# Remodelling a minibinder against a PadR regulator

The target is an Actinomycetes protein containing the N-terminal domain of the transcription regulator PadR.

Target sequence: MLALLHERPMHGYEMIQELEQRTGGIWRPSPGSVYPTLQLLEDEGLIVAEESGGRKRFVLTDAGRPEAEAAAQNAPWQEYGAENVSQAQEFRDAAIGIMDALRQVGFNGTSEQRAQALEVLTETRRKLYAILAD

Starting minibinder, 94 residues: MSREDLEELLRLTRSLIEGIFRLPAPEAERRARAIASLIQRTNGGEYRRMDLIADFIVDVVEIAGLADERPRRELRDQLYILEVLIERALAAQS

Predicted structure:
């Protein structure tokens, strides 16, 4: 994110769009990751928000410029290590397994079984977002 | 934030979640702005994660708008997180 701000001031959502564009659509970070990171950088004094109309545009500070220049020169679009790739594959495989099970319930389940599956889905959704709220 | 503010924020958040893919874009945008405005006026920095969600809400409405499905999905995901944060804040006050 500092490498992007080296080029120009940006809003948080613009950074999401720019990262997606520069990676050819391969990577689009979530707002839940980007906005807390921007707050951390501001707390560290590396960036500052310029507010207009309730919107925040982030600009490098003098303290942030050297780190942004270094990030721009070594702008490794962060590459997952072998461990991270394996973890992503496990997550994806688990998600596919859930989708397959839901298809079986939808195609072959009774009314009662579908109702039970809906309860499981509702609870799982709440639990997953609770993990993200931590 | 007062308990009354948290209860109103929860009501607004749940209502928008319910309609997030059904509402016309101008109405979804108005409701999203109301949520962000309530946080910005009343939170005073107490619940930092709520301020961050409000920042996102303002950005997504103004930069992308809510005519397309992707901004609505991104908003819904953050509203689900916000719902949990509000519920936790209410529980801590009781």
């Amino acid at each position: 994110m500092l490498a992007l701000l080296h080029e120009r001031p940006m809003h948080g959502y613009e950074m999401i769009q720019e990262l997606e564009q520069r990676t050819g659509g391969i990577w689009r970070p979530s707002p839940g990751s980007v906005y807390p990171t921007l707050q951390l950088l501001e707390d560290e004094g590396l960036i500052v928000a310029e507010e207009s109309g309730g919107r925040k545009r982030f600009v490098l500070t003098d303290a942030g410029r050297p780190e942004a220049e270094a990030a721009a020169q070594n702008a490794p679009w962060q590459e997952y290590g072998a461990e991270n790739v394996s973890q992503a594959q496990e997550f994806r495989d688990a998600a596919i397994g859930i989708m397959d099970a839901l298809r079986q319930v939808g195609f072959n389940g009774t009314s009662e079984q579908r109702a039970q599956a809906l309860e499981v889905l509702t609870e799982t959704r709440r639990k997953l977002y609770a993990i993200l709220a931590d | 934030m007062s308990r009354e503010d948290l209860e109103e924020l929860l009501r607004l958040t749940r209502s928008l979640i319910e309609g997030i893919f059904r509402l016309p874009a101008p109405e979804a945008e108005r409701r999203a702005r109301a949520i962000a405005s309530l946080i910005q006026r009343t939170n005073g920095g107490e619940y930092r994660r709520m301020d961050l969600i409000a920042d996102f809400i303002v950005d997504v409405v103004e930069i992308a708008g809510l005519a397309d499905e992707r901004p609505r999905r991104e908003l819904r995901d953050q509203l689900y997180i916000l719902e949990v944060l509000i519920e936790r804040a209410l529980a801590a006050q009781s």

In the starting model, binder helix 3 lies across target Y13, P31, Y35, P36 and Q39, with R55 and K56 alongside. Binder helix 4 reaches target E20 and R28, as well as the target's C-terminal stretch from R125 to D134. All structures and outcomes here are computed, and none has been checked by experiment.

Each mutant is built on the running best, initially the starting design, and compared with it. Replacements always refer to binder residues.

## V84→A

Binder V84, in helix 4, rests against target A130 and A133. With alanine in its place, predicted binding is essentially unchanged, and the replacement is not kept. The smaller side chain only grazes target Y129, A130 and A133, while binder R88 gains contact with A133, perhaps making up the difference.

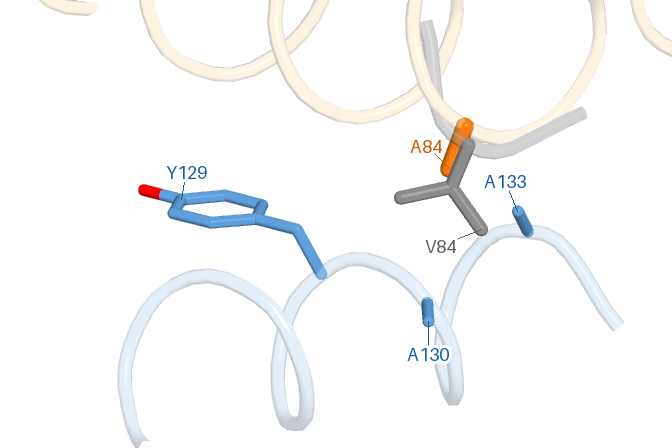
V84→A beside target Y129, A130 and A133, with the old side chain gray, the new one orange and target residues blue. Each close-up shows one of several predicted models, with close polar atoms joined by dashes; only those that persist from model to model count as bonds in the text.

## V60→T, E83→Y and R88→K

Binder V60 touches target Y13, and binder E83 forms a salt bridge with target R126. Binder R88 pairs with target D134 and hydrogen-bonds to the backbone of A130. The mutant ranks lower and is dropped. It cannot be placed reliably on the target, so contacts cannot show which replacement is responsible.

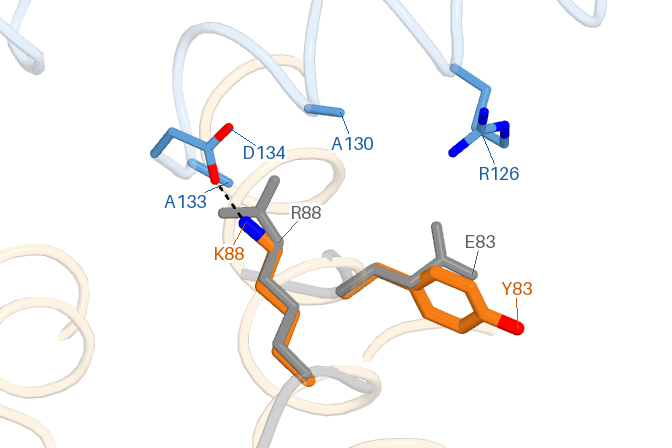
R88→K and E83→Y with target R126, A130, A133 and D134.

## R49→W and D59→P

In helix 3, binder R49 hydrogen-bonds to the target backbone at L132, A133 and D134. Binder D59 lies against target Y13 and hydrogen-bonds to Y35 and the G12 backbone. Predicted binding is reduced, and the starting design stays. No dependable bound structure emerges. Proline may distort the helix as well as remove the aspartate's bonds, though the tryptophan could also contribute.

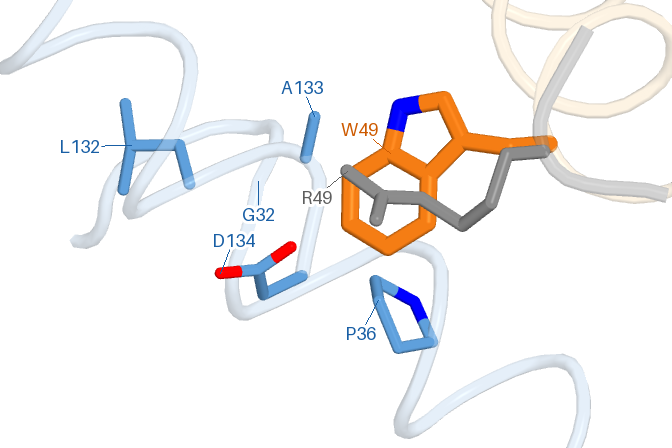
R49→W with target G32, P36 and L132 to D134.

## L52→A

Binder L52 sits in helix 3 against target Y35, P36 and Q39. Trimming it to alanine improves predicted binding, and this mutant becomes the running best. The alanine still touches target Y35 and Q39, while binder R48 gains a backbone hydrogen bond with Q39 and binder R49 settles against target P36. A small side chain probably lets this part of the helix seat more comfortably.

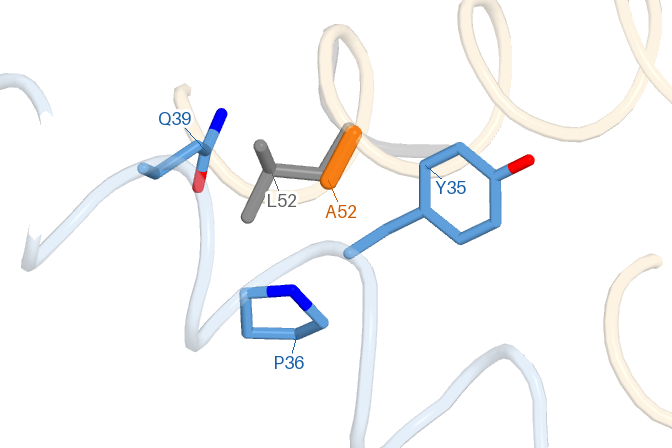
L52→A facing target Y35, P36 and Q39.

## R48→V

Besides its backbone hydrogen bond with target Q39, binder R48 forms a salt bridge with target D43. The valine mutant ranks lower, so arginine stays. Valine makes no lasting contact, and binder R49 loses its hold on target P36. The long, positive side chain seems to tether this end of helix 3.

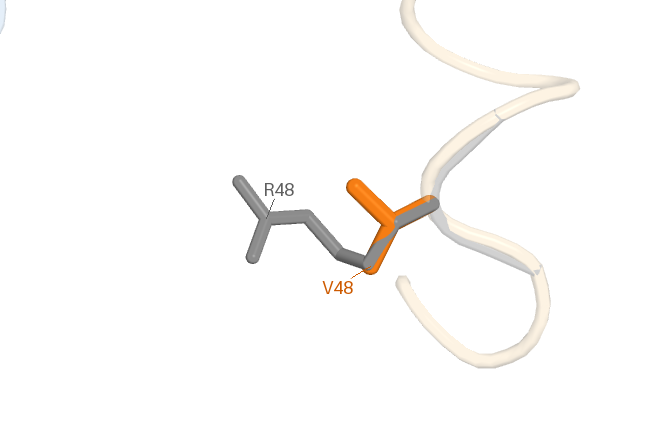
R48→V, with the old binder laid onto the new pose and no target residue near enough to draw.

## L85→I

Binder L85, in helix 4, leans on target A133. Exchanging it for its isomer leaves predicted binding about the same, and leucine is retained. Isoleucine only brushes A133, which suggests that the leucine's contact contributes little.

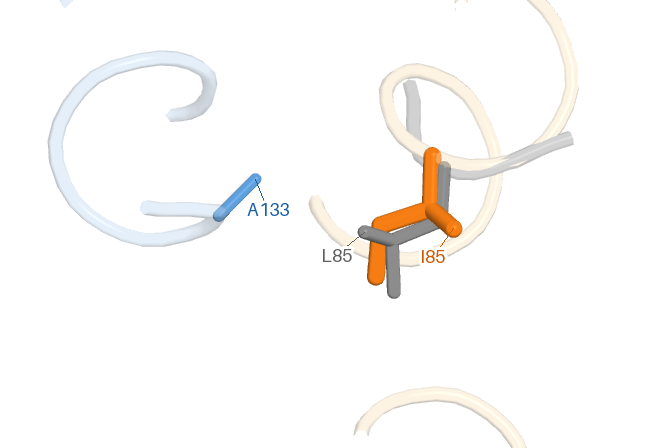
L85→I next to target A133.

## V60→M, E74→F and R88→M

Binder V60 touches target Y13, and binder R88 pairs with target D134. Binder E74, in helix 4, hydrogen-bonds to target Y13, lies against P31 and forms a salt bridge with R28. Together the replacements reduce predicted binding and are discarded.

Binder M60 still touches target Y13, but binder M88 finds no stable partner. The phenylalanine meets target Y13, I16 and P31, yet cannot make the glutamate's polar bonds. Binder D59 also loses its contacts with target Y13, while gaining a salt bridge to R55. Disturbed bonding around Y13 is a plausible cause, although no replacement is tested alone.

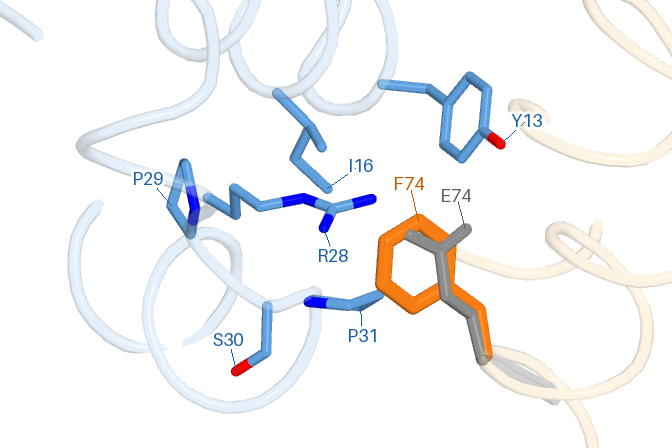
E74→F among target Y13, I16, R28 and P31.

## D51→L

Binder D51, in helix 3, only just reaches target Q39. The leucine mutant ranks about level with the running best and is not adopted. Leucine is equally marginal against Q39, so this position probably lies too far out for its chemistry to matter much.

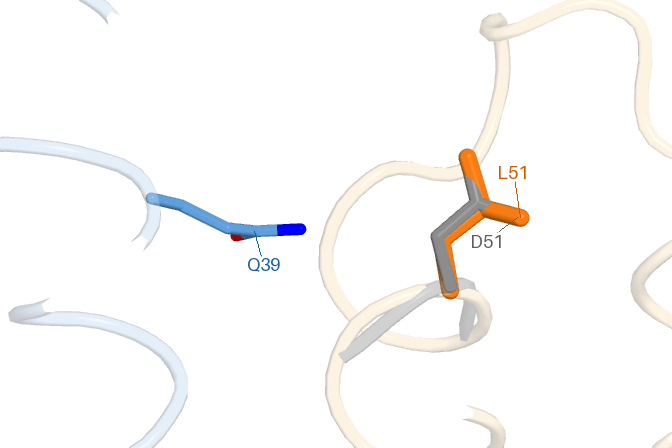
D51→L near target Q39.

## V58→A and L85→F

Binder V58 in helix 3 contacts target R55, and binder L85 contacts target A133. Predicted binding is improved, and both replacements join L52→A in the running best.

Each new side chain keeps the same partner. Elsewhere, binder D59 gains a salt bridge with target R55 and binder Q40 bonds to the backbone of target G54, although binder R49 slips off target P36. The smaller residue at 58 may make room for the target segment around R55, but the phenylalanine's share cannot be separated out.

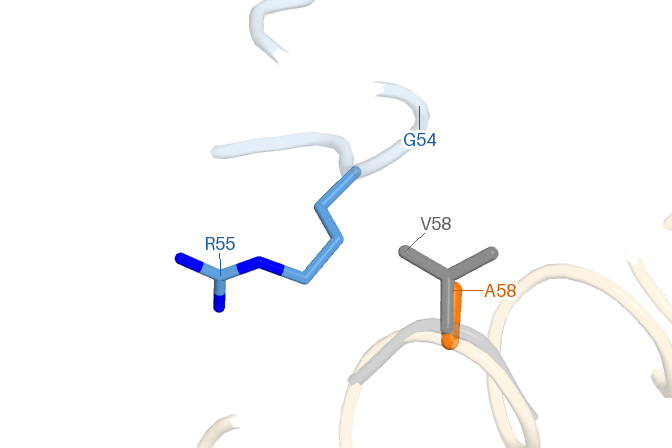
V58→A beside target G54 and R55.

## A64→P

Binder A64, in the loop between helices 3 and 4, touches target Y13. Proline makes no appreciable difference to predicted binding, and the running best stands. It keeps the Y13 contact, while binder D59 and I63 lose packing there and binder A52 and V84 gain some elsewhere. These shifts may cancel.

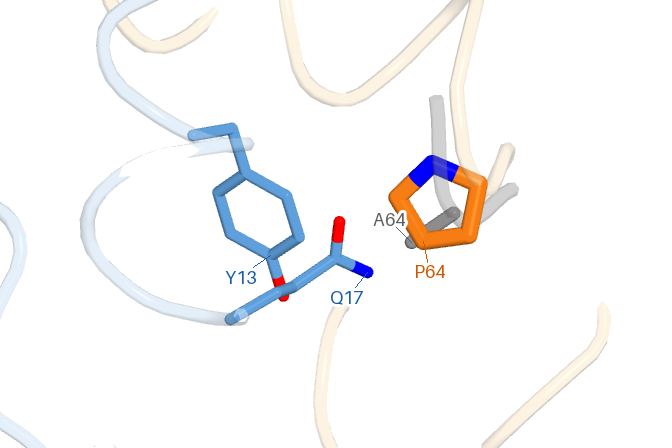
A64→P with target Y13 and Q17.

## A52→L and F85→R

Binder A52 lies against target Y35 and Q39, and binder F85 against target A133. This mutant ranks far lower and is set aside. Leucine regains target P36, but binder R48 loses its backbone hydrogen bond with Q39. The new arginine bonds to the backbone of target A133. The result fits the earlier sign that position 52 suits a small residue, though the arginine may add to the cost.

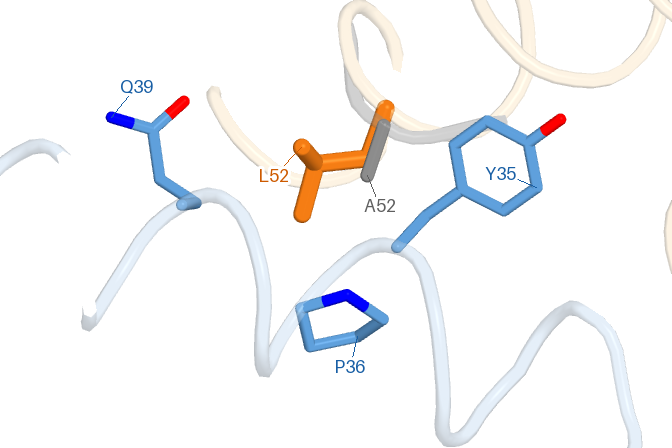
A52→L facing target Y35, P36 and Q39.

## V84→A on the updated design

Binder V84 still rests on target A130 and A133, now in a design carrying A52, A58 and F85. Here alanine improves predicted binding and is carried forward. It contacts target Y129, while binder D77, Y80 and I81 each lose an interaction with the target's C-terminal stretch. These contacts do not explain the gain. Since the same replacement is neutral in the starting design, its effect appears to depend on the surrounding sequence.

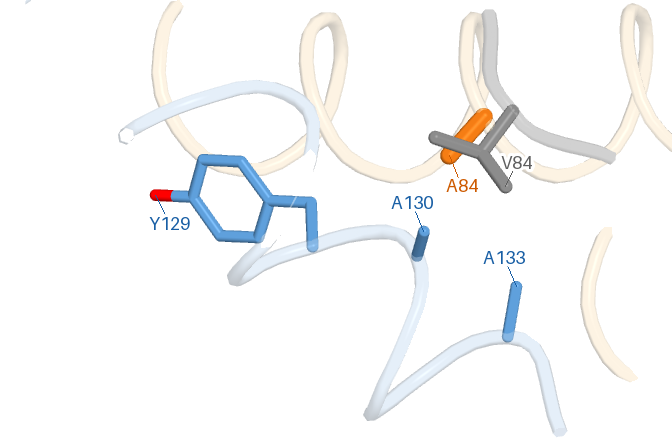
V84→A with target Y129, A130 and A133.

## I63→Y, A64→P and I81→E

In the binder's loop, I63 touches target H11 and Y13, and binder A64 also touches Y13. Binder I81, in helix 4, lies against target Y129. The combination ranks higher and becomes the running best.

Proline stays against target Y13, the new tyrosine skims Y13 and Q17, and the glutamate has no persistent partner. No new contact accounts for the gain. Proline might stiffen the loop, but it is neutral when tried alone in an earlier design, so the credit belongs to the set.

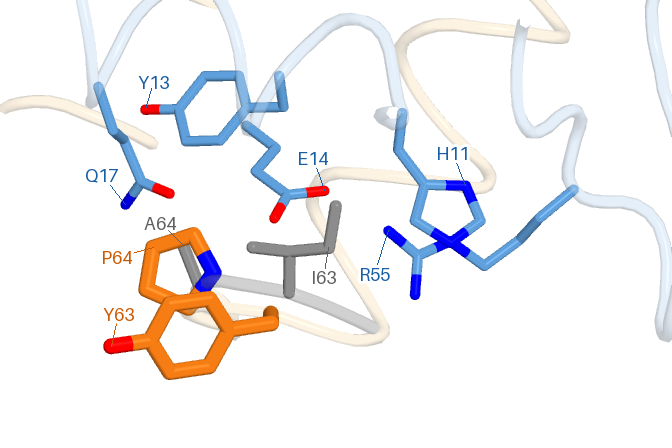
I63→Y and A64→P near target H11, Y13, E14, Q17 and R55.

## A52→Q, F56→V and P64→I

Binder A52 touches target Y35, binder F56 nestles among target Y13, P31 and Y35, and binder P64 meets Y13. Predicted binding is sharply reduced, and none of the replacements is kept.

Neither valine nor isoleucine holds on to target Y13, although binder Y63 now lies against it. Glutamine contacts target P36 instead of Y35, and binder R48 and R49 lose, respectively, the backbone bond with target Q39 and the contact with P36. Crowding at 52 and the missing aromatic ring at 56 are both plausible causes.

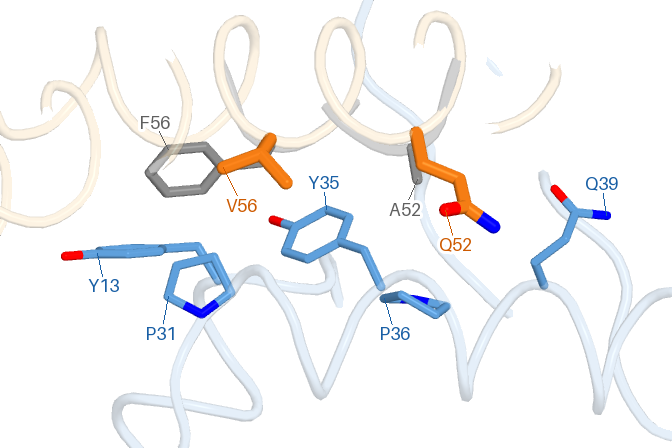
F56→V and A52→Q with target Y13, P31, Y35, P36 and Q39.

## D51→S, D59→S and E74→D

Binder D51 grazes target Q39. Binder D59 hydrogen-bonds to target Y35 and the backbone of G12 and Y13, and pairs with R55. Binder E74 engages target Y13, R28 and P31. The mutant ranks far below the running best and is rejected.

Its position on the target is too uncertain for contacts to be read. Serine lacks the aspartate's charge, and aspartate has less reach than glutamate, so the polar networks at 59 and 74 may both suffer.

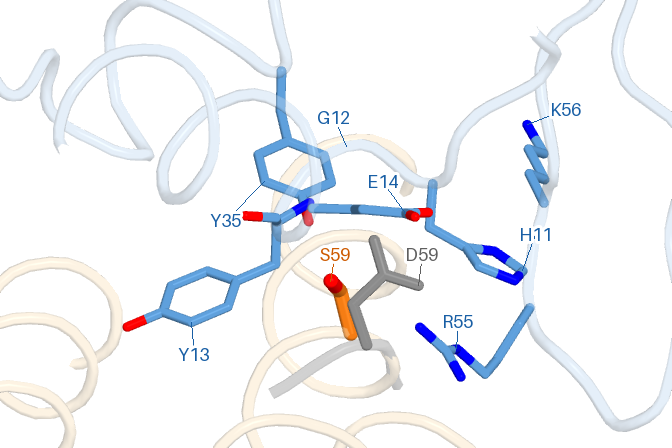
D59→S, with the mutant laid onto the earlier design's pose, near target G12, Y13, Y35 and R55.

## D77→S, I86→V and Q93→R

None of these helix 4 residues is in sustained contact with the target in the running best. Predicted binding is effectively unchanged, and the replacements are left out. The new side chains do not engage the target either, which probably explains the indifference.

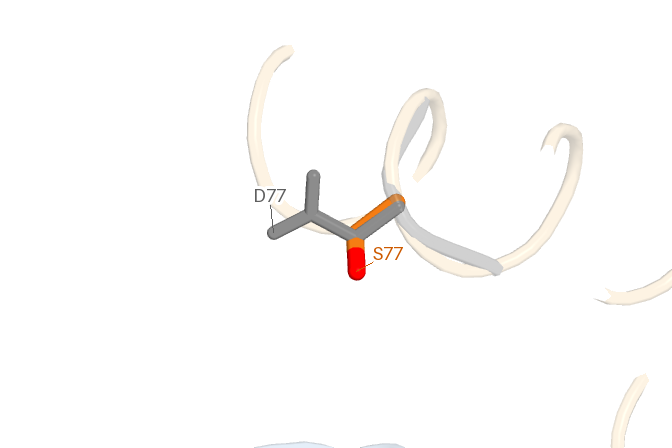
D77→S, with no target residue close enough to draw.

## The final design

The overall best carries L52→A, V58→A, I63→Y, A64→P, I81→E, V84→A and L85→F. It ranks far higher than the starting design, and its interface is predicted with confidence.

Final sequence: MSREDLEELLRLTRSLIEGIFRLPAPEAERRARAIASLIQRTNGGEYRRMDAIADFIADVVEYPGLADERPRRELRDQLYELEAFIERALAAQS

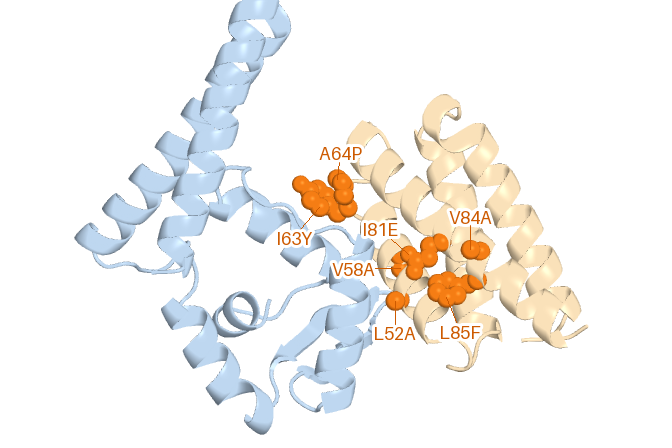
The whole final complex, with the target pale blue, the binder pale orange and side chains that differ from the start as orange spheres.

## What this target wants from a binder

The predictions favor a compact interface centred on target Y13, P31 and Y35. An aromatic residue at binder position 56 spans that patch, with nonpolar residues at 60 and 64 against Y13. Acidic side chains flank it: aspartate at 59 for the target's G12 and Y13 backbone, Y35 and R55, and glutamate at 74 for target Y13 and R28. Every mutant altering 56, 59 or 74 ranks lower, though always with other replacements present.

The cleanest evidence, from single replacements, favors arginine at binder position 48, opposite target D43, and a small alanine at 52, against target Y35. Binder D55 and R70 add salt bridges to target K56 and E20 respectively, but are never varied. Alanine at 58 and phenylalanine at 85 are favored as a pair.

Contact with the target's C-terminal stretch appears dispensable, since the final model keeps no steady hold there. The predictions instead argue for avoiding bulk at 52, proline within helix 3, and shorter or uncharged substitutes at 48, 59 and 74.